Mutating a minibinder against ATP synthase subunit delta

The target was ATP synthase subunit delta from a Dehalococcoidia bacterium: MDCRGTRRSRRENMPRYPSARRYAQAVFQIALEHDSLDMWVEDLQTLADLLEDSEVAAFLDAPQVPEAKKLETIQQLVGESVSTLAANLVALLATKNMTLLMPGILEQFTVMVDRHRGIEWADVTTAVPLDDAQQNEVSRLLSGIVGSEVSLRTYVEPELIGGIVARLNDRVIDGSVRSKLRNMHRQVVEQIG

The starting binder had 63 residues: MDVREFRELLKEEMTDEEMRELEAEGPDAIEIAMLKGQILFSPPGPRKTFEELAAAYAEARRR

Predicted starting complex, target first:
């Protein structure tokens, strides 16, 4: 029996990373109980940034690297940069060879924090970058439509026909809403010139 | 395997009502509890046993 089967790939139809959500849920419960939501956002961001280094990520996720070496490396890299609990999280992931989940954990955690604070997220794509005043106007329009505060993630696509597209997390934008956003974007651009 | 073992240890530390309340939190409630306990109570170096972890989790939850 081969301990490391070469046929681990049922790549087609693999579930999306439910493990990242479960880690984010555990961290979210901790953060609520300790009133430390903002600290955890900062710590998760620090850990995600560290793991952008592909050599660090490869080392921590390598099954052949002894756990003690992984833990020593983690302590050296982030032992004074993040909370003890955040260091425990990345150490736990490293023992499971799963530190590459960290960006997903950060993403899911951020969504959970925002929903707790009554904030929805919208992805807004425009042909030209929006300045702060324009972003505030789009946020206000979307908030009025959905009935809660909306934060924006903005993207620029210069070849976008119509100038603006908005997407709310799990919702399809109604055609009439899209027309209102398009008209608003056009008015703002004309004001600026 | 780890989630099944942790569930059985929690049953030893929690009342039936407490277990029902925990499991009502969702289909992944036991796994989330295990991960939460590992982050809070079992740093990877000198680890707690699953028995110690379940006891610590149950006590913390009762607060």
């Amino acid at each position: 029996m081969d301990c490391r089967g070469t046929r681990r790939s049922r790549r087609e139809n693999m579930p999306r990373y439910p493990s990242a959500r479960r880690y984010a849920q555990a961290v979210f419960q901790i953060a609520l109980e300790h009133d430390s939501l903002d600290m955890w956002v900062e710590d998760l961001q620090t850990l995600a940034d560290l793991l952008e280094d592909s050599e660090v990520a490869a080392f921590l996720d390598a099954p052949q690297v002894p756990e003690a070496k992984k833990l020593e490396t983690i302590q050296q890299l982030v032992g004074e940069s993040v909370s003890t609990l955040a260091a425990n999280l990345v150490a736990l992931l490293a023992t499971k060879n799963m530190t590459l989940l960290m960006p997903g954990i950060l993403e899911q955690f951020t969504v959970m924090v925002d929903r707790h604070r009554g904030i929805e997220w919208a992805d807004v794509t425009t042909a030209v970058p929006l300045d702060d005043a324009q972003q505030n106007e789009v946020s206000r329009l979307l908030s009025g439509i959905v009935g809660s505060e909306v934060s924006l993630r903005t993207y620029v696509e210069p070849e976008l026909i119509g100038g603006i597209v908005a997407r709310l997390n799990d919702r399809v934008i109604d055609g009439s809403v899209r027309s209102k956003l398009r008209n608003m974007h056009r008015q703002v651009v004309e004001q600026i010139g | 395997m780890d989630v099944r073992e942790f569930r059985e240890l929690l049953k030893e530390e929690m009342t039936d009502e407490e277990m029902r309340e925990l499991e009502a939190e969702g289909p992944d409630a036991i796994e989330i509890a295990m991960l939460k306990g590992q982050i809070l109570f079992s740093p990877p170096g000198p680890r707690k046993t699953f028995e110690e972890l379940a006891a610590a989790y149950a006590e913390a939850r009762r607060r």

The site was helical, with a hydrophobic patch formed by the target's A26, I30, L85, L89 and L92, and polar residues including R22, Q29, E33 and H34 nearby. The binder lay against it mainly through its third helix. All structures and outcomes here were predicted by a model, and none was measured. Each candidate carried several binder mutations and was compared with the template, the best design up to that point.

The first candidate combined D28H, L35I and A60Y. D28 had formed a salt bridge with target R22, L35 had rested on R22 and Y23, and A60, in the fourth helix, had no lasting contact. Predicted affinity was higher, and this became the template. H28 hydrogen-bonded to R22, I35 also reached A26, and Y60 hydrogen-bonded to the target's E33 and H34. That new anchor may have helped, though no mutation was tested alone.

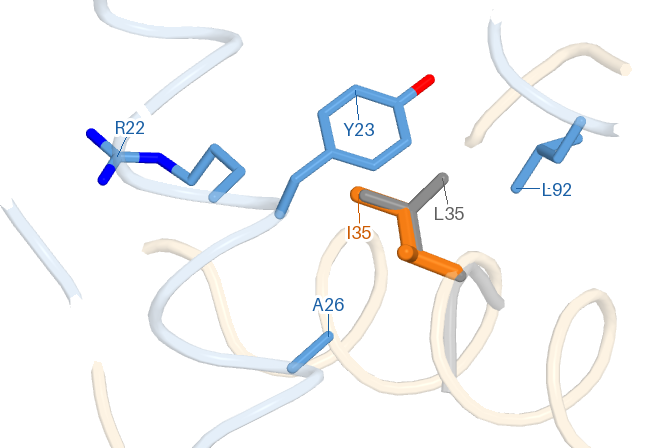
L35I beside target R22, Y23 and A26, with the old side chain gray, the new one orange and target residues blue. Each close-up shows one of several predicted models, with close polar atoms joined by dashes; only those that persist from model to model count as bonds in the text.

Next came E31Q, I32V and L40Q, all in the third helix. E31 had paired with target R22, I32 had lain against Q25 and A26, and L40 against I30 and L85. The candidate was far inferior by the score, and the model could not place it reliably. Removing a charge and hydrophobic surface together perhaps cost too much.

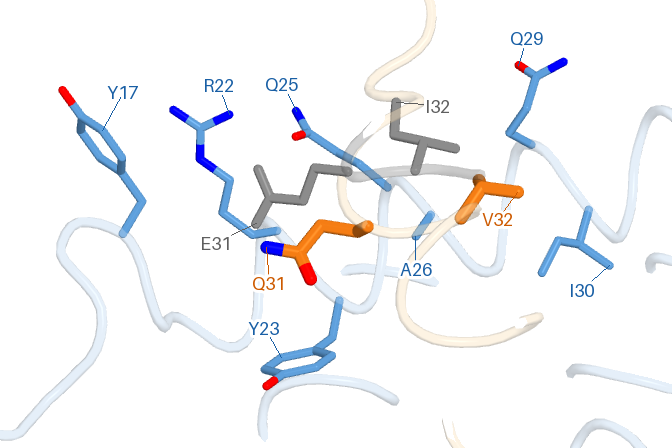
I32V and E31Q near target R22, Q25 and A26.

Q38T, L40M and Y60F altered the residues touching target L92, I30 and L85, and E33 and H34, respectively. This combination underperformed badly in silico. T38 still met L92, but M40 lost L85, and F60, lacking a hydroxyl, leaned on E33 without hydrogen bonds. Either loss could have mattered.

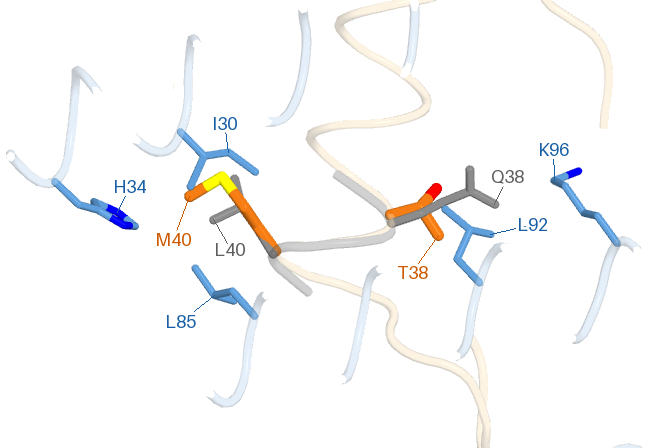
L40M and Q38T with target I30, L85 and L92.

G37A and A55R changed helical positions with no regular target contact, while P44G replaced a loop proline that grazed target L71 and N88. The predicted effect was positive, and all three joined the template. A37 and R55 stayed clear of the target and G44 only brushed N88, so contacts did not explain the gain. Alanine's preference for helices may have steadied the binder.

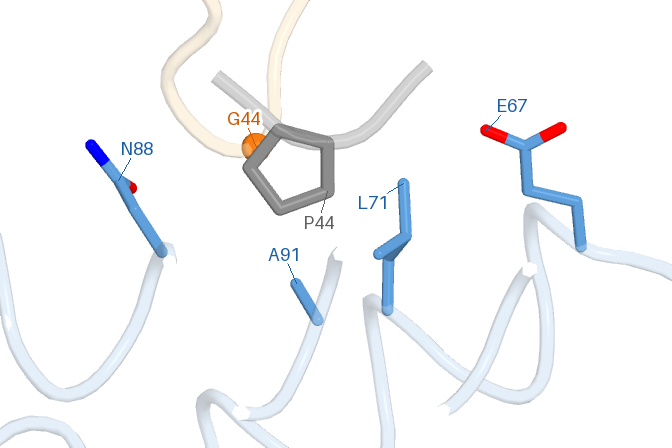
P44G near target L71 and N88.

K36H, Q38M and S42Y followed. K36 had lain across the target's A26, Q29 and I30, hydrogen-bonding to Q29 and forming a salt bridge with E33. Q38 had touched L92, and loop residue S42 had skimmed N88. By the model, the candidate was less likely to bind. M38 kept L92, and Y42 gained target E67, L71 and A91, but H36 lost A26 and the salt bridge, which may have outweighed those additions.

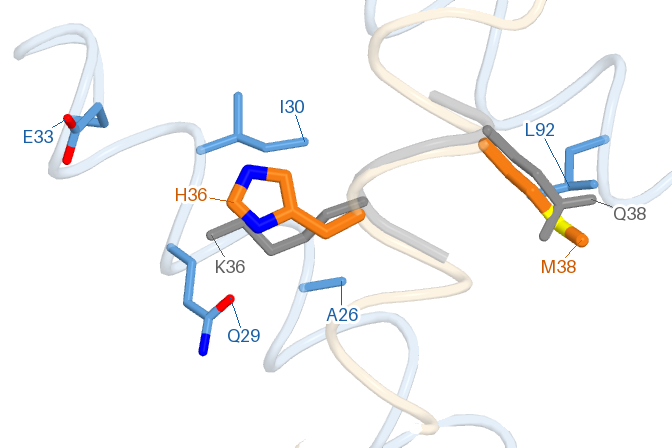
K36H and Q38M with target Q29, I30, E33 and L92.

K36A, L40Y and Y60W replaced the lysine paired with target E33, the leucine now resting only on I30, and the tyrosine bonded to E33 and H34. Predicted affinity was lower. Y40 hydrogen-bonded to H34 and binder Y57 to Q29, but A36 and W60 made no polar contacts, and binder I39 slipped off L85. The new bonds apparently did not replace the old ones.

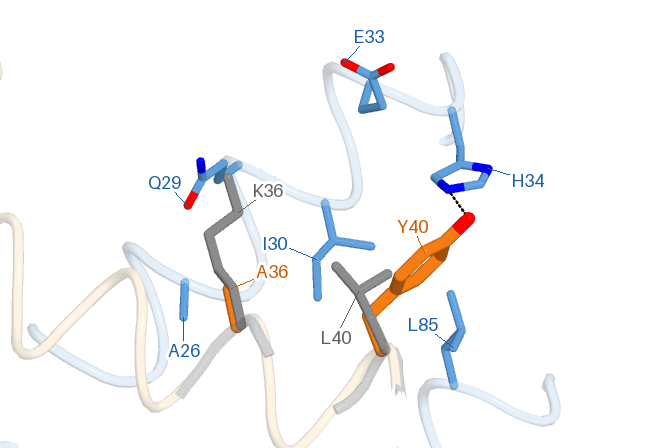
K36A and L40Y with target I30, E33, H34 and L85.

Another candidate carried I32V, K36Y and Q38E, at positions that had touched target Q25 and A26, the stretch from A26 to E33, and L92. It underperformed in silico. V32 and E38 kept their partners, and Y36 hydrogen-bonded to E33, but binder L40 no longer packed against I30, nor Y60 against E33. The ring may have disturbed its neighbors while offering no charge.

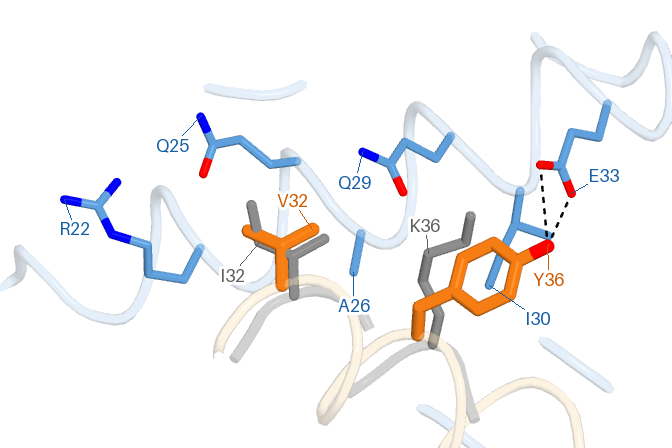
K36Y and I32V with target A26, Q29, I30 and E33.

H28Y, K36Y and I39N removed the histidine bonded to target R22, the lysine paired with E33, and an isoleucine nestled among I30, L85 and L89. The predicted effect was strongly negative, and no dependable binding mode emerged. A polar amide in that hydrophobic pocket was a plausible culprit, although K36Y had already appeared in a losing candidate.

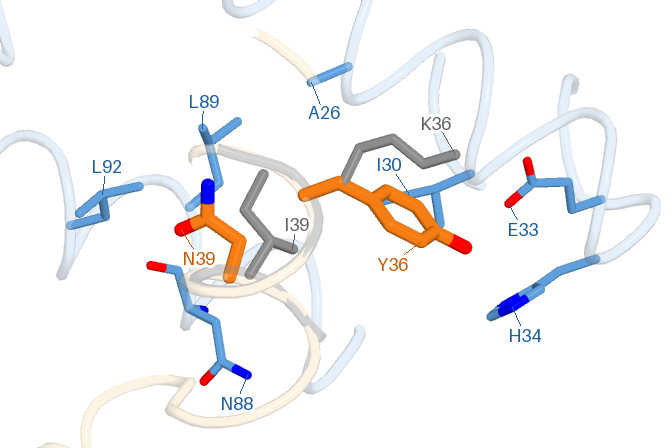
I39N and K36Y laid onto the template's pose, near target I30, E33 and L89.

E25L changed a second-helix residue that just reached target Q29, and came with I39T in the pocket and Y60M at the E33 and H34 anchor. The model rated this candidate much less likely to bind. The binder shifted, L25 and M60 found no stable partner, and T39 lost L85 and L89. Binder R47 also lost its salt bridge to target E67. Threonine was probably too small and polar for the pocket.

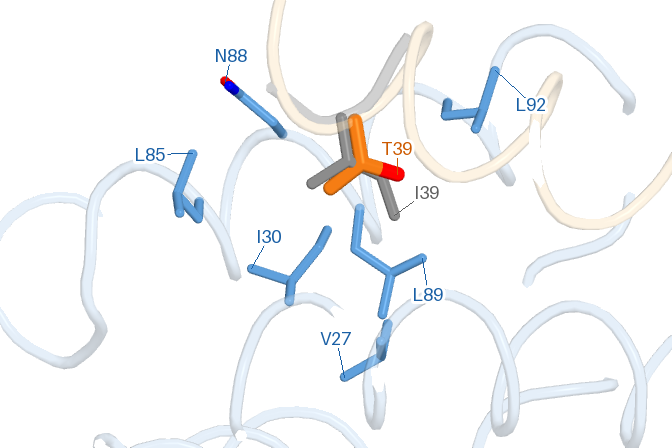
I39T among target I30, L85 and L89.

E25L was then combined with E31F and Y60F, where the old residues had grazed target Q29, rested on R22, and bonded to E33 and H34. Predicted affinity fell steeply. The binder again moved, with L25 off the target, F31 against R22 and F60 against E33. Losing the hydroxyl's bonds and an acid beside the arginine could both have contributed.

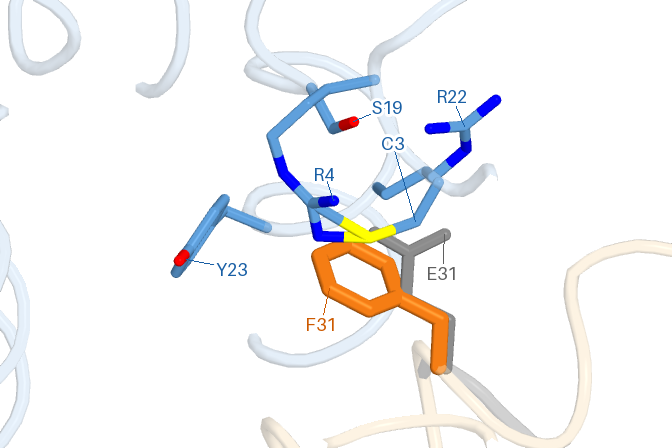
E31F beside target R22 and Y23.

E25Q, I39M and R47L changed the light contact with target Q29, the pocket residue, and the loop arginine paired with E67. The score was essentially unchanged, and the template was retained. Q25 still grazed Q29, while M39 traded L85 for the target's V27 and W40, keeping I30 and L89. L47 hardly reached E67, so either that salt bridge was dispensable or methionine compensated.

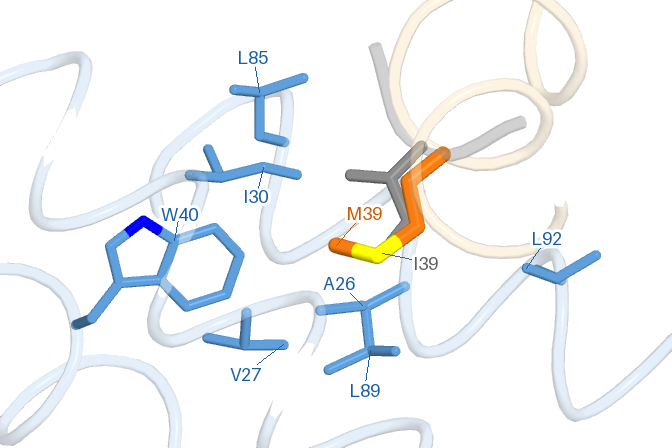
I39M among target V27, I30, W40 and L89.

I32V, K36S and I39L altered the contacts with target Q25 and A26, with Q29 and E33, and with the pocket. The result was inferior by the score. V32 kept its partners and L39 exchanged L85 for L92, but S36 only skimmed the target. A serine too short to reach E33 seemed the likeliest cause.

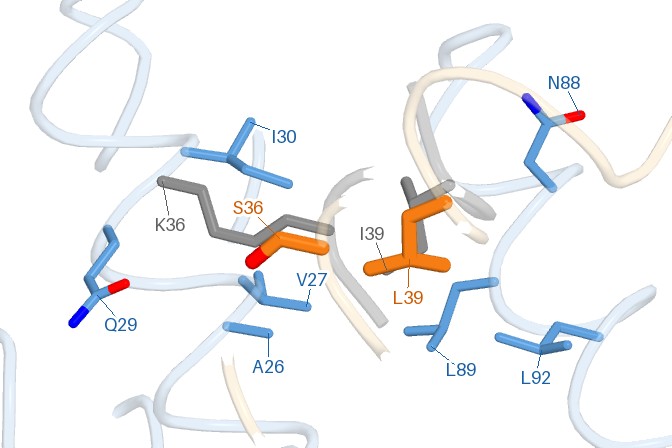
I39L and K36S with target Q29, I30, L89 and L92.

Q38Y, I39T and L40F changed consecutive residues that had met target L92, the pocket and I30. They underperformed by a wide margin in silico. Y38 stayed on L92, T39 gained target W40 but lost L89, and F40 left I30 for H34 and L85. Poorer filling of the hydrophobic patch was again a likely reason.

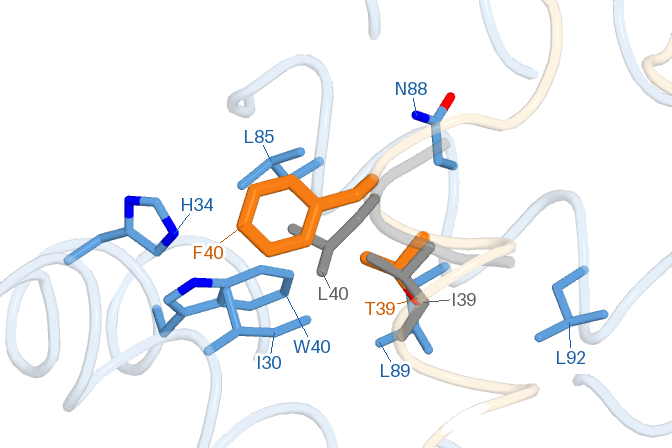
I39T and L40F with target I30, H34, L85 and L89.

H28F, K36P and I39E replaced the partners of target R22, E33 and the pocket. Predicted affinity was far lower, with no trustworthy placement of the binder. Proline could have broken the third helix, and burying a glutamate among hydrophobic residues would be costly.

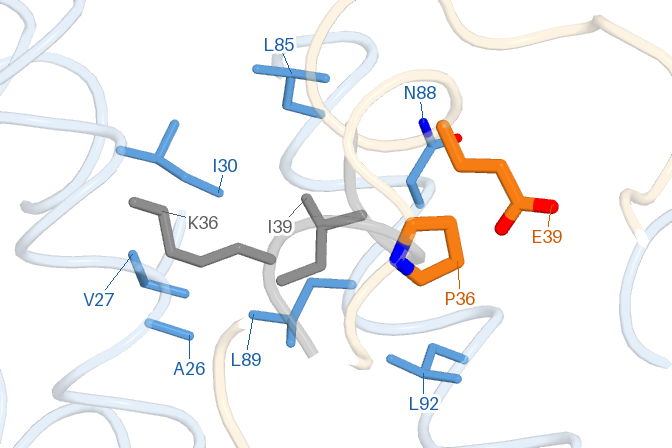
I39E and K36P laid onto the template's pose, near target A26, I30 and L89.

E25D, L40Q and R47K changed residues that had brushed target Q29, rested on I30 and paired with E67. The predicted effect was negative. D25 drew away from the target, K47 preserved the salt bridge, and Q40 kept I30 while hydrogen-bonding to H34. The contacts gave little explanation, though glutamine may suit that hydrophobic edge less than leucine.

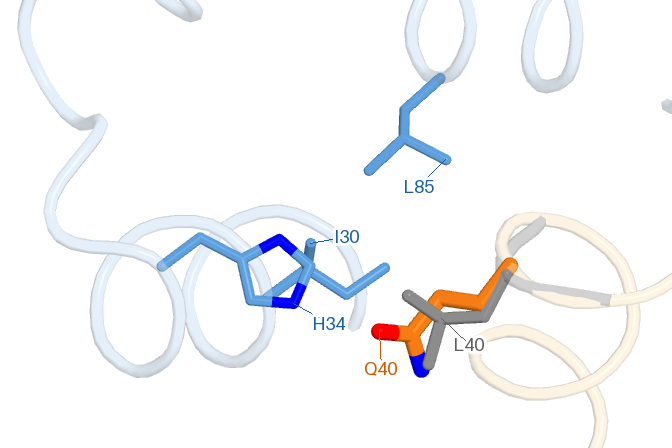
L40Q with target I30, H34 and L85.

The best design overall carried D28H, L35I, G37A, P44G, A55R and A60Y. It was far superior to the start by the score, with a confidently predicted interface: MDVREFRELLKEEMTDEEMRELEAEGPHAIEIAMIKAQILFSPGGPRKTFEELARAYAEYRRR

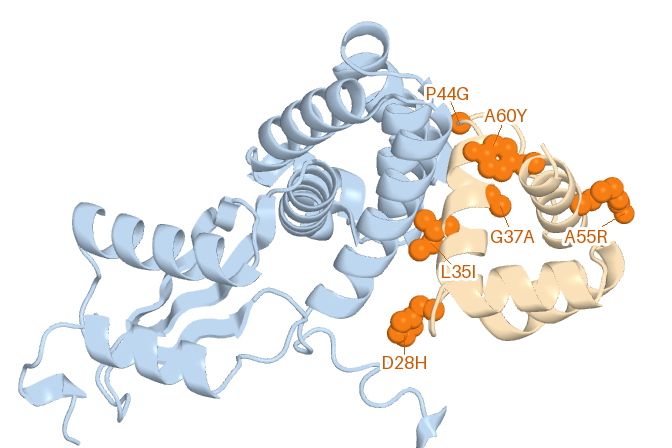
The final complex, with the target pale blue, the binder pale orange and the mutated side chains as orange spheres.

For this target, the predictions favored a helix presenting aliphatic side chains: binder I32 and I35 over target A26, L40 on I30, and isoleucine or perhaps methionine at 39, between I30 and L89. Around these, they favored binder H28 and E31 beside target R22, a long positive side chain at 36 to reach Q29 and E33, and a tyrosine at 60 bonding to E33 and H34. Binder Q38 covered L92, while R47's pairing with E67 looked less essential.

The predictions argued against polar or charged residues at binder position 39 and against proline within the helix. Every candidate that replaced K36, L40 or Y60 also fared worse, even when it made new contacts. Because mutations always came in groups, these preferences remain inferences.